# Successive replacements in a minibinder for a GNAT family N-acetyltransferase

The target was a GNAT family N-acetyltransferase from Actinomycetes.

Target sequence: MTTLDLRPARPDDAAALVALRDACARWQLARGVRQWVPGEVTLAVVAAQVAAGEWFVEDHEDHDDHEGRLVAAIRVLDEDPLVWPDRLPAGYLHGFMVDRELSGAGRGEAVLHWAEDEVRRRGHDVVRLDCVATNEVLRAYYAARGYAERGVADRTVAGLAPCLRFEKRLAAAPGDGPAADASP

Starting binder: GMEGMSPEEKIDYIRAILRFALKENELTLKVALKWRKEGGPTPEVEAEISMTRAKIAAIREVLSL

Here is the predicted structure of the unmutated complex.
Amino acid sequence: MTTLDLRPARPDDAAALVALRDACARWQLARGVRQWVPGEVTLAVVAAQVAAGEWFVEDHEDHDDHEGRLVAAIRVLDEDPLVWPDRLPAGYLHGFMVDRELSGAGRGEAVLHWAEDEVRRRGHDVVRLDCVATNEVLRAYYAARGYAERGVADRTVAGLAPCLRFEKRLAAAPGDGPAADASP
Amino acid sequence: GMEGMSPEEKIDYIRAILRFALKENELTLKVALKWRKEGGPTPEVEAEISMTRAKIAAIREVLSL
């Protein structure tokens, strides 16, 4: 029953977020996944997203010397019009990142579970996210976690490659059936 | 996808995208201007201000159509 508890990012986390994003982008490019470009997101852009309250982070556990390194991060929004034309009230997840060198197995799933709980706390019962449409590993990953595919988003209006939409309806409020009460 | 949208619905959707981008760029500009005030005009901060102002101006021009 150990659950991960991410904290809201503070202004002094912005540099570490950029560094983590650039590290993930380099890792992806080395494997032929054209999703992120190192350096494409500036410190000012990330700092603005932090100021808007969009980022949640996990510090490295043995971070006594204040190196500012992050184990994980995720961005949670209440809208994503570029990807979702219907603009349904939902939680929209972006920037899902785990430091592959500093985190253990299963960290990504813990971060995703935390984000689903955060979306529930905001009063939404739907979580939405997307990935590069050709990423078979992420497609299988989200399908295994109860996300349904919702078609390809054509992002050419923003000059971006197409992405595949995913949606998960969170467990319903009371009264939907015994399954909500009958957990093993 | 914009498949199945009327011309009016397509315009409204593009405007929603642009309004979202505008809000993000306005906050980015505010951050960069704060950094210039506090830490002085470095080449990096000036480049950020210039680029973000250009993006804001372009978005506002399209929204005015």
């Amino acid at each position: 029953m150990t659950t991960l508890d991410l904290r809201p990012a503070r202004p002094d986390d912005a540099a570490a977020l950029v560094a983590l994003r650039d590290a993930c982008a380099r890792w992806q490019l080395a494997r032929g996944v054209r999703q992120w470009v190192p350096g494409e997101v500036t410190l000012a852009v990330v700092a603005a997203q932090v100021a808007a309250g969009e980022w949640f982070v996990e510090d490295h556990e043995d971070h006594d010397d204040h190196e500012g390194r992050l184990v994980a991060a995720i961005r949670v929004l209440d809208e994503d019009p570029l990807v979702w034309p219907d603009r349904l009230p939902a939680g929209y997840l972006h920037g899902f990142m785990v430091d592959r060198e500093l985190s253990g197995a299963g960290r990504g799933e813990a971060v995703l579970h935390w984000a689903e709980d955060e979306v529930r706390r905001r009063g939404h019962d739907v979580v939405r996210l997307d990935c590069v449409a050709t990423n078979e590993v992420l497609r299988a990953y989200y399908a295994a976690r109860g996300y349904a595919e919702r078609g390809v988003a054509d992002r050419t209006v923003a000059g971006l490659a197409p992405c595949l939409r995913f949606e998960k309806r969170l467990a319903a409020a009371p009264g939907d059936g015994p399954a909500a009460d009958a957990s093993p | 996808g914009m498949e199945g949208m009327s011309p009016e619905e397509k315009i409204d959707y593009i405007r929603a995208i642009l309004r979202f981008a505008l809000k993000e760029n306005e906050l980015t500009l505010k951050v960069a201007l704060k950094w210039r005030k506090e830490g002085g005009p470095t080449p990096e901060v000036e480049a950020e201000i210039s680029m973000t102002r250009a993006k804001i101006a372009a978005i506002r021009e399209v929204l005015s159509l």

Nothing was measured in a laboratory: every structure and outcome here is a computed prediction.

## Candidate 1

The binder received p.Met5Glu, p.Ile17Val and p.Thr28His. Met5 had rested on target Pro85, Ile17 on target Pro81 and Leu82, and Thr28 on target Ala44 and Val45. The result was a far poorer predicted binder, with no reliable pose. All three sites faced nonpolar groups, which a charge, a shortened side chain and a bulky ring may have suited badly.

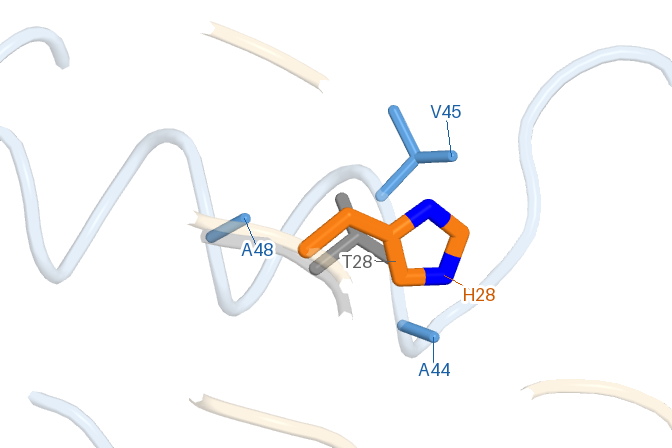
Binder p.Thr28His beside target Ala44, Val45 and Ala48, with the old side chain gray, the new one orange and target residues blue. Only one of the repeated predictions is pictured each time, with dashes for its possible hydrogen bonds; the discussion ignores those that don't recur across predictions.

## Candidate 2

Next came p.Tyr13Asp, p.Ile14Val and p.Thr28Asp. Tyr13 had hydrogen-bonded to the target backbone at Pro81 and Leu82 and leaned on Pro85, while Ile14 had no lasting contact. This too was a much poorer predicted binder, and it could not be placed confidently. Aspartate cannot ordinarily donate to backbone carbonyls, and at position 28 it probably brought charge against a nonpolar patch.

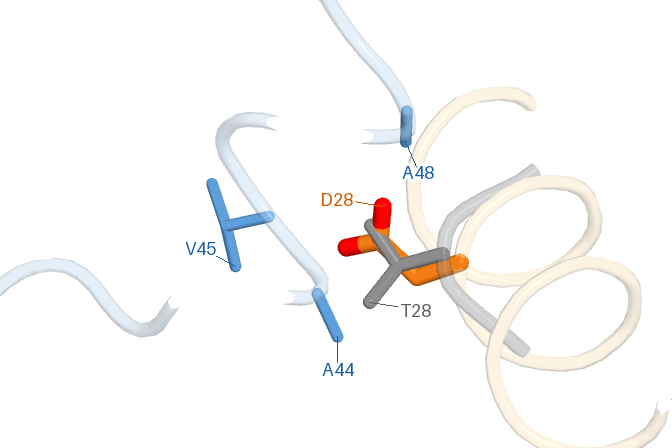
Binder p.Thr28Asp, overlaid on the earlier pose, near target Ala44, Val45 and Ala48.

## Candidate 3

This candidate combined p.Arg19Lys, p.Phe20His and p.Trp35Phe. Arg19 had no steady partner; Phe20 lay against target Glu79 and Pro81, and Trp35 covered target Leu43, Ala44 and Ala47. It was a poorer predicted binder than the incumbent. Yet both new rings kept those neighbors, and His20 added a hydrogen bond to Glu79, so the contacts did not explain the decline.

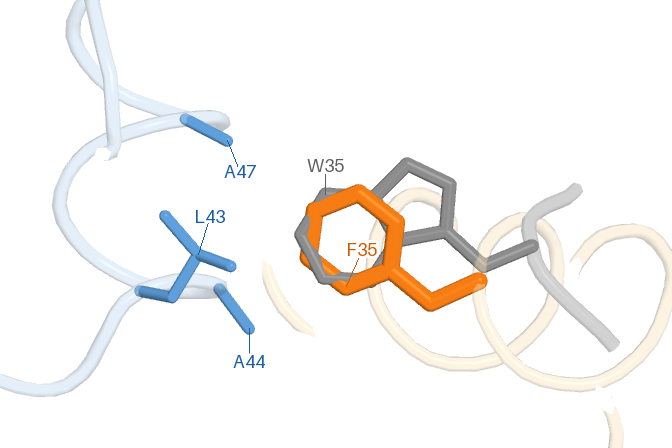
Binder p.Trp35Phe against target Leu43, Ala44 and Ala47.

## Candidate 4

Here p.Tyr13Phe removed the hydroxyl beside the target backbone, while p.Lys23Glu and p.Glu48Lys reversed two charges. Lys23 had formed a salt bridge with target Glu79; Glu48 had hydrogen-bonded to target Thr42 and touched Ala44. A far poorer predicted binder emerged, without a dependable pose. Lost hydrogen bonding and repulsion from Glu79 were both plausible causes.

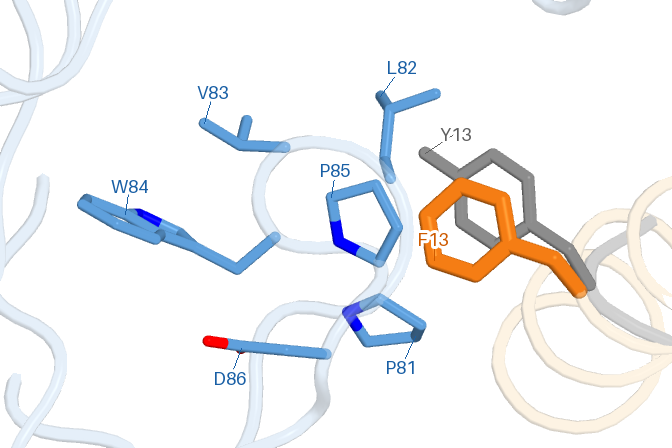
Binder p.Tyr13Phe, overlaid on the earlier pose, beside target Pro81 through Asp86.

## Candidate 5

The replacements p.Lys23Leu and p.Thr28Asp altered the binder's partners for target Glu79 and for target Ala44 and Val45, respectively. The pair made a much poorer predicted binder, again lacking a settled pose. Leucine could not form the salt bridge, but the recurrence of Asp28 also cast suspicion on charge at that site.

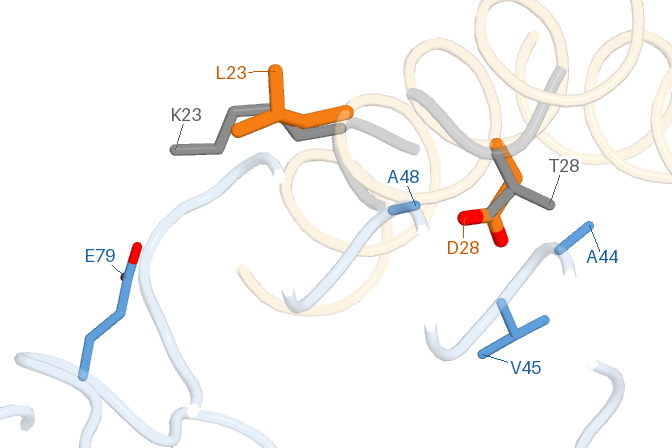
Binder p.Thr28Asp and p.Lys23Leu, overlaid on the earlier pose, with target Ala44, Val45, Ala48 and Glu79.

## Candidate 6

With p.Trp35Leu and p.Glu48Asp, two side chains on the target's Thr42–Ala47 stretch became smaller. As a predicted binder, this was about level with the incumbent, which stayed. Leu35 still met target Leu43 and Ala44 but not Ala47. Asp48 kept the Thr42 hydrogen bond but left Ala44, and binder Ile17 gained target Val157. The large indole appeared dispensable.

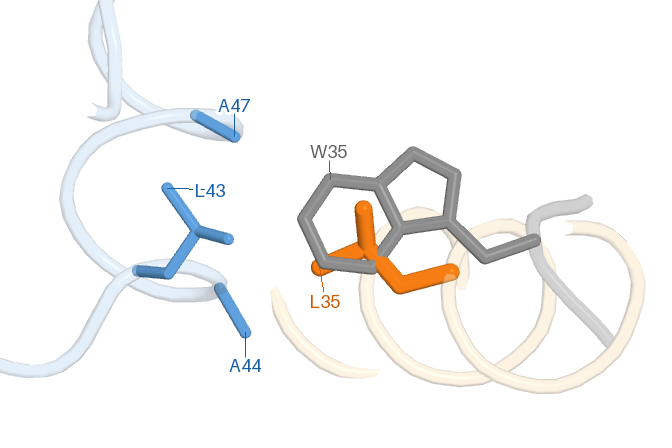
Binder p.Trp35Leu against target Leu43, Ala44 and Ala47.

## Candidate 7

This round paired p.Gly1Met with p.Thr28Leu. Gly1 had only grazed target Pro85, Val152 through Asp154 and Arg165; Thr28 sat on target Ala44 and Val45. The candidate was a far poorer predicted binder. Met1 packed against target Asp154 and Leu28 additionally reached target Ala48, but binder Glu48 lost its hydrogen bond to Thr42. Extra bulk at 28 may have wedged the helices apart.

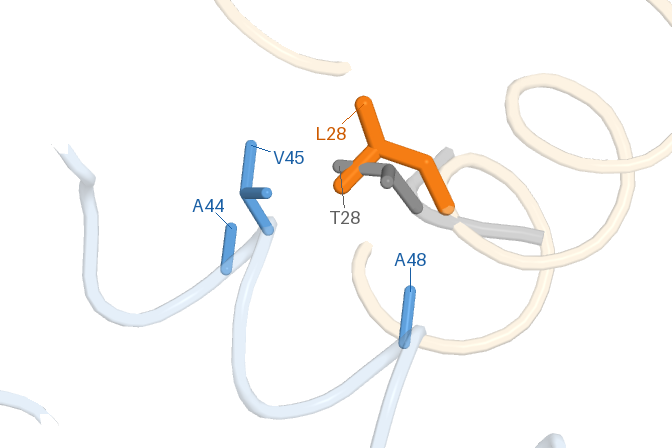
Binder p.Thr28Leu beside target Ala44, Val45 and Ala48.

## Candidate 8

The binder took p.Glu24Leu, p.Leu27Ala and p.Glu48Asn. Glu24 had paired with target Arg75, Leu27 had covered target Ala48 and Ala52, and Glu48 had engaged target Thr42. Together these gave a much poorer predicted binder with no trustworthy pose. Removing a salt bridge and nonpolar packing at once may have been too costly.

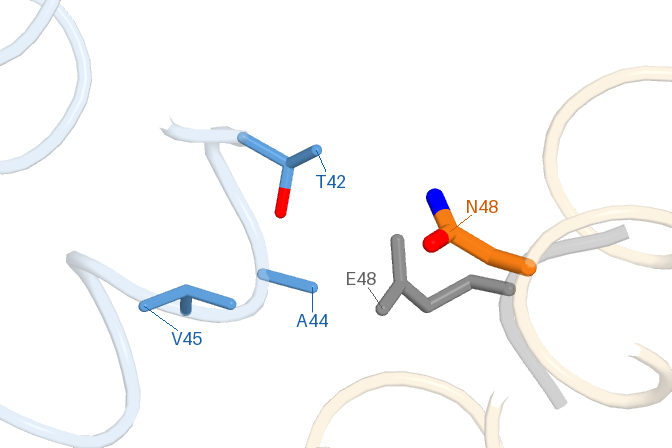
Binder p.Glu48Asn near target Thr42, Ala44 and Val45.

## Candidate 9

Here p.Gly1Met, at the loosely touching terminus, accompanied p.Tyr13Arg, at the contact with target Pro81, Leu82 and Pro85. This was a better predicted binder and became the incumbent. Arg13 hydrogen-bonded to the Leu82 backbone and packed on Pro85, though the Pro81 bond went, as did binder Ala16's contact with target Arg87. Met1 merely brushed target Val152 through Asp154. Arginine's long stem and donor-rich tip plausibly suited this loop, although its effect was not isolated.

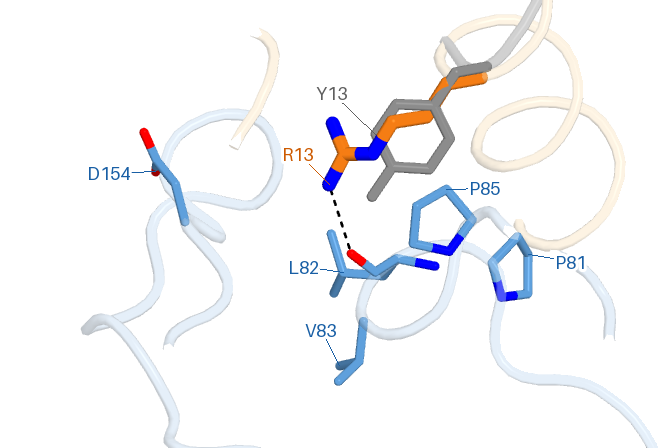
Binder p.Tyr13Arg with target Pro81, Leu82, Val83, Pro85 and Asp154.

## Candidate 10

The new incumbent received p.Leu27Asn, p.Val31Gly and p.Glu48Lys. Leu27 and Val31 had covered target Ala47, Ala48 and Ala52 between them, and Glu48 had bonded to target Thr42. The outcome was a far poorer predicted binder whose placement was uncertain. Stripping nonpolar cover from the alanines probably hurt, and glycine may have loosened the binder's helix.

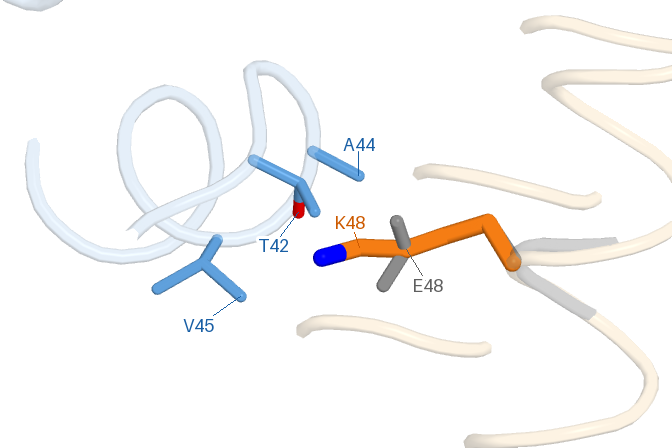
Binder p.Glu48Lys, overlaid on the earlier pose, near target Thr42, Ala44 and Val45.

## Candidate 11

The replacements were p.Phe20His, facing target Glu79 and Pro81, and p.Leu27Val, facing target Ala48 and Ala52. They yielded a much poorer predicted binder, and no convincing pose. Histidine is more polar than phenylalanine, while valine is shorter than leucine and less comfortable in a helix; either could have contributed.

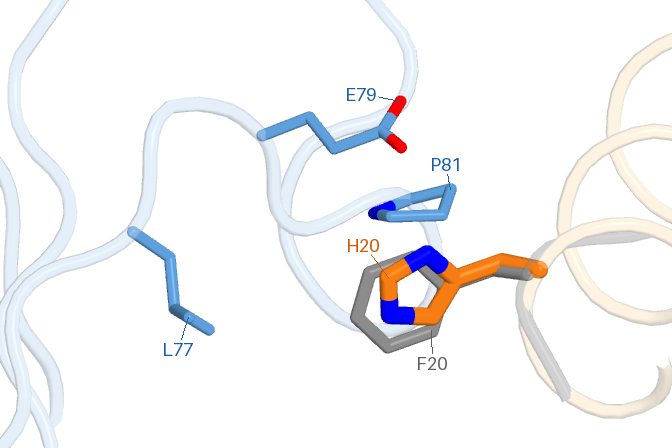
Binder p.Phe20His beside target Leu77, Glu79 and Pro81.

## Candidate 12

Next, p.Met1Val changed the barely engaged terminus and p.Leu27Trp enlarged the residue over target Ala48 and Ala52. The design was a far poorer predicted binder. Val1 had no stable contact. Trp27 added target Ala51, but binder Thr28 lost target Val45 and binder Glu48 left Thr42 altogether, suggesting that the indole displaced its neighbors.

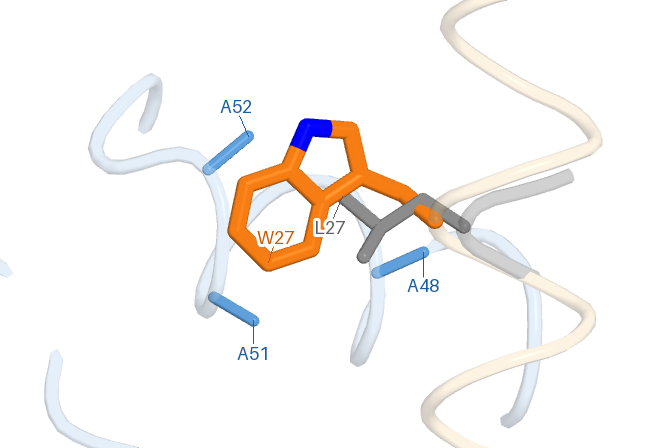
Binder p.Leu27Trp against target Ala48, Ala51 and Ala52.

## Candidate 13

The same sites, near target Asp154 and over target Ala48 and Ala52, took p.Met1Tyr and p.Leu27Tyr. Again a much poorer predicted binder resulted. Tyr1 skimmed target Arg165, Tyr27 held only Ala52, and binder Lys23 lost its bridge to Glu79. With smaller and larger residues both faring badly, position 27 seemed to favor leucine's shape, though it never changed alone.

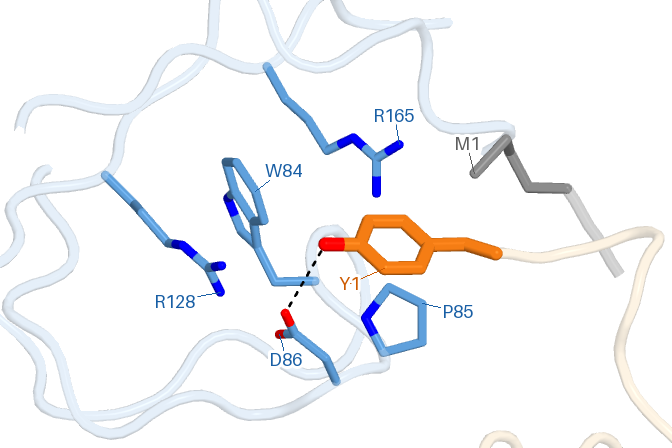
Binder p.Met1Tyr, with the old binder overlaid on the new pose, near target Trp84, Pro85, Asp86, Arg128 and Arg165.

## Candidate 14

This candidate carried p.Val31Ala, p.Trp35Leu and p.Val45Leu. Val31 had touched target Ala47 and Ala48, and Trp35 target Leu43, Ala44 and Ala47; the binder's Val45 had no steady contact. It proved a better predicted binder and replaced the incumbent. Ala31 added target Ala44, Leu35 kept Leu43 and Ala44, and Leu45 stayed off the target.

Elsewhere, binder Ala16 regained target Arg87 and binder Glu24 was no longer near the like-charged target Glu54, while Lys23 lost its salt bridge and Leu27 left target Ala48. Smaller side chains may have let the helices settle closer, though no single replacement could be credited.

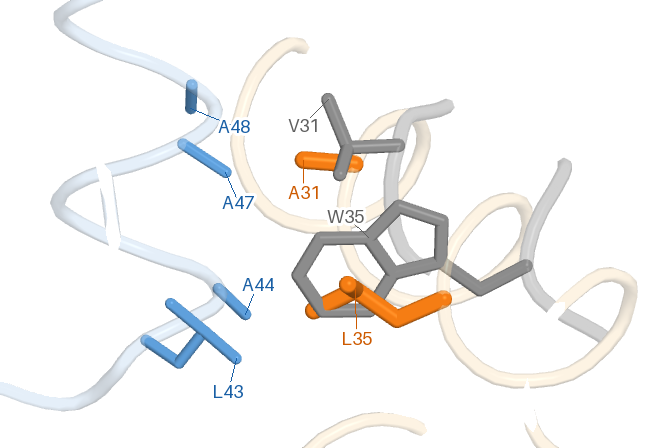
Binder p.Val31Ala and p.Trp35Leu against target Leu43, Ala44, Ala47 and Ala48.

## Candidate 15

Here p.Ala16Val, p.Ala31Val and p.Leu35Met altered contacts with target Arg87 and the Leu43–Ala48 stretch. This was a poorer predicted binder, so the incumbent stayed. Val16 added target Pro81 as binder Ile17 lost it, Val31 missed Ala44, and Met35 kept leucine's partners. Binder Arg13 regained a Pro81 backbone bond, Leu27 touched target Ala48 and Ala52, and Arg19 was no longer close to target Arg87. Those gains did not compensate, perhaps because the valines hindered a close fit.

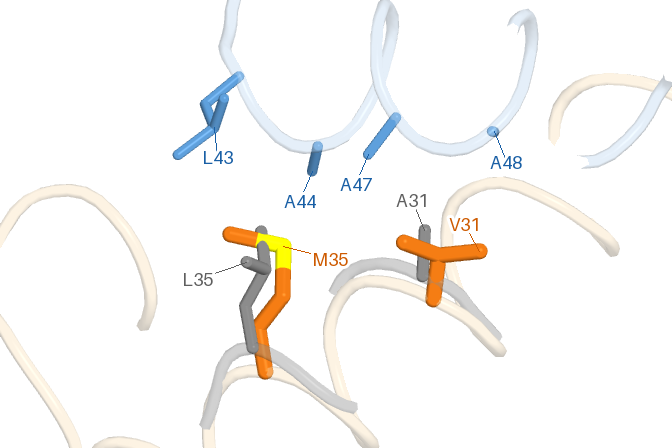
Binder p.Ala31Val and p.Leu35Met against target Leu43, Ala44, Ala47 and Ala48.

## The final design and what the target favors

Candidate 14 was best overall, carrying p.Gly1Met, p.Tyr13Arg, p.Val31Ala, p.Trp35Leu and p.Val45Leu. It was a far better predicted binder than the start, with a confidently modelled interface.

Final binder: MMEGMSPEEKIDRIRAILRFALKENELTLKAALKLRKEGGPTPELEAEISMTRAKIAAIREVLSL

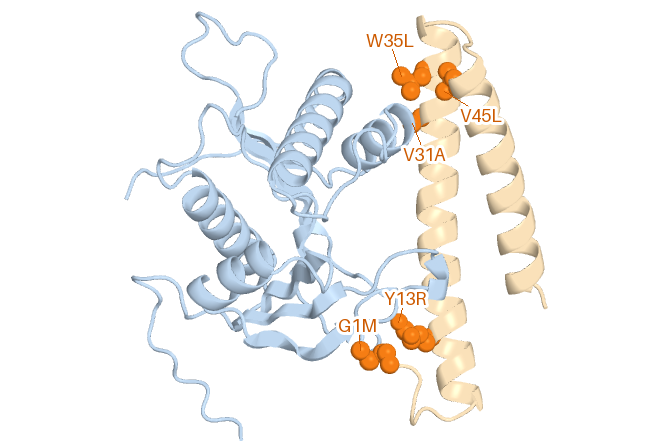
The final complex, with the target pale blue, the binder pale orange and side chains differing from the start as orange spheres.

Along the target's Pro81–Arg87 loop, the predictions favored a long hydrogen-bond donor at binder position 13, alanine at 16, and nonpolar Ile17 and Phe20. Against the target's alanine-rich helix, they favored compact Thr28 and Ala31, with leucine sufficient at 35. Acidic residues supplied the other anchors: binder Glu24 to target Arg75, and binder Glu48 to target Thr42. Leu27 seemed worth keeping despite lacking a steady final contact.

Although replacements always came in groups, the predictions argued against charge or bulk at 28, aromatics at 27, histidine at 20 and lysine at 48. Added contacts were no guarantee of improvement, particularly when the Thr42 hydrogen bond was lost.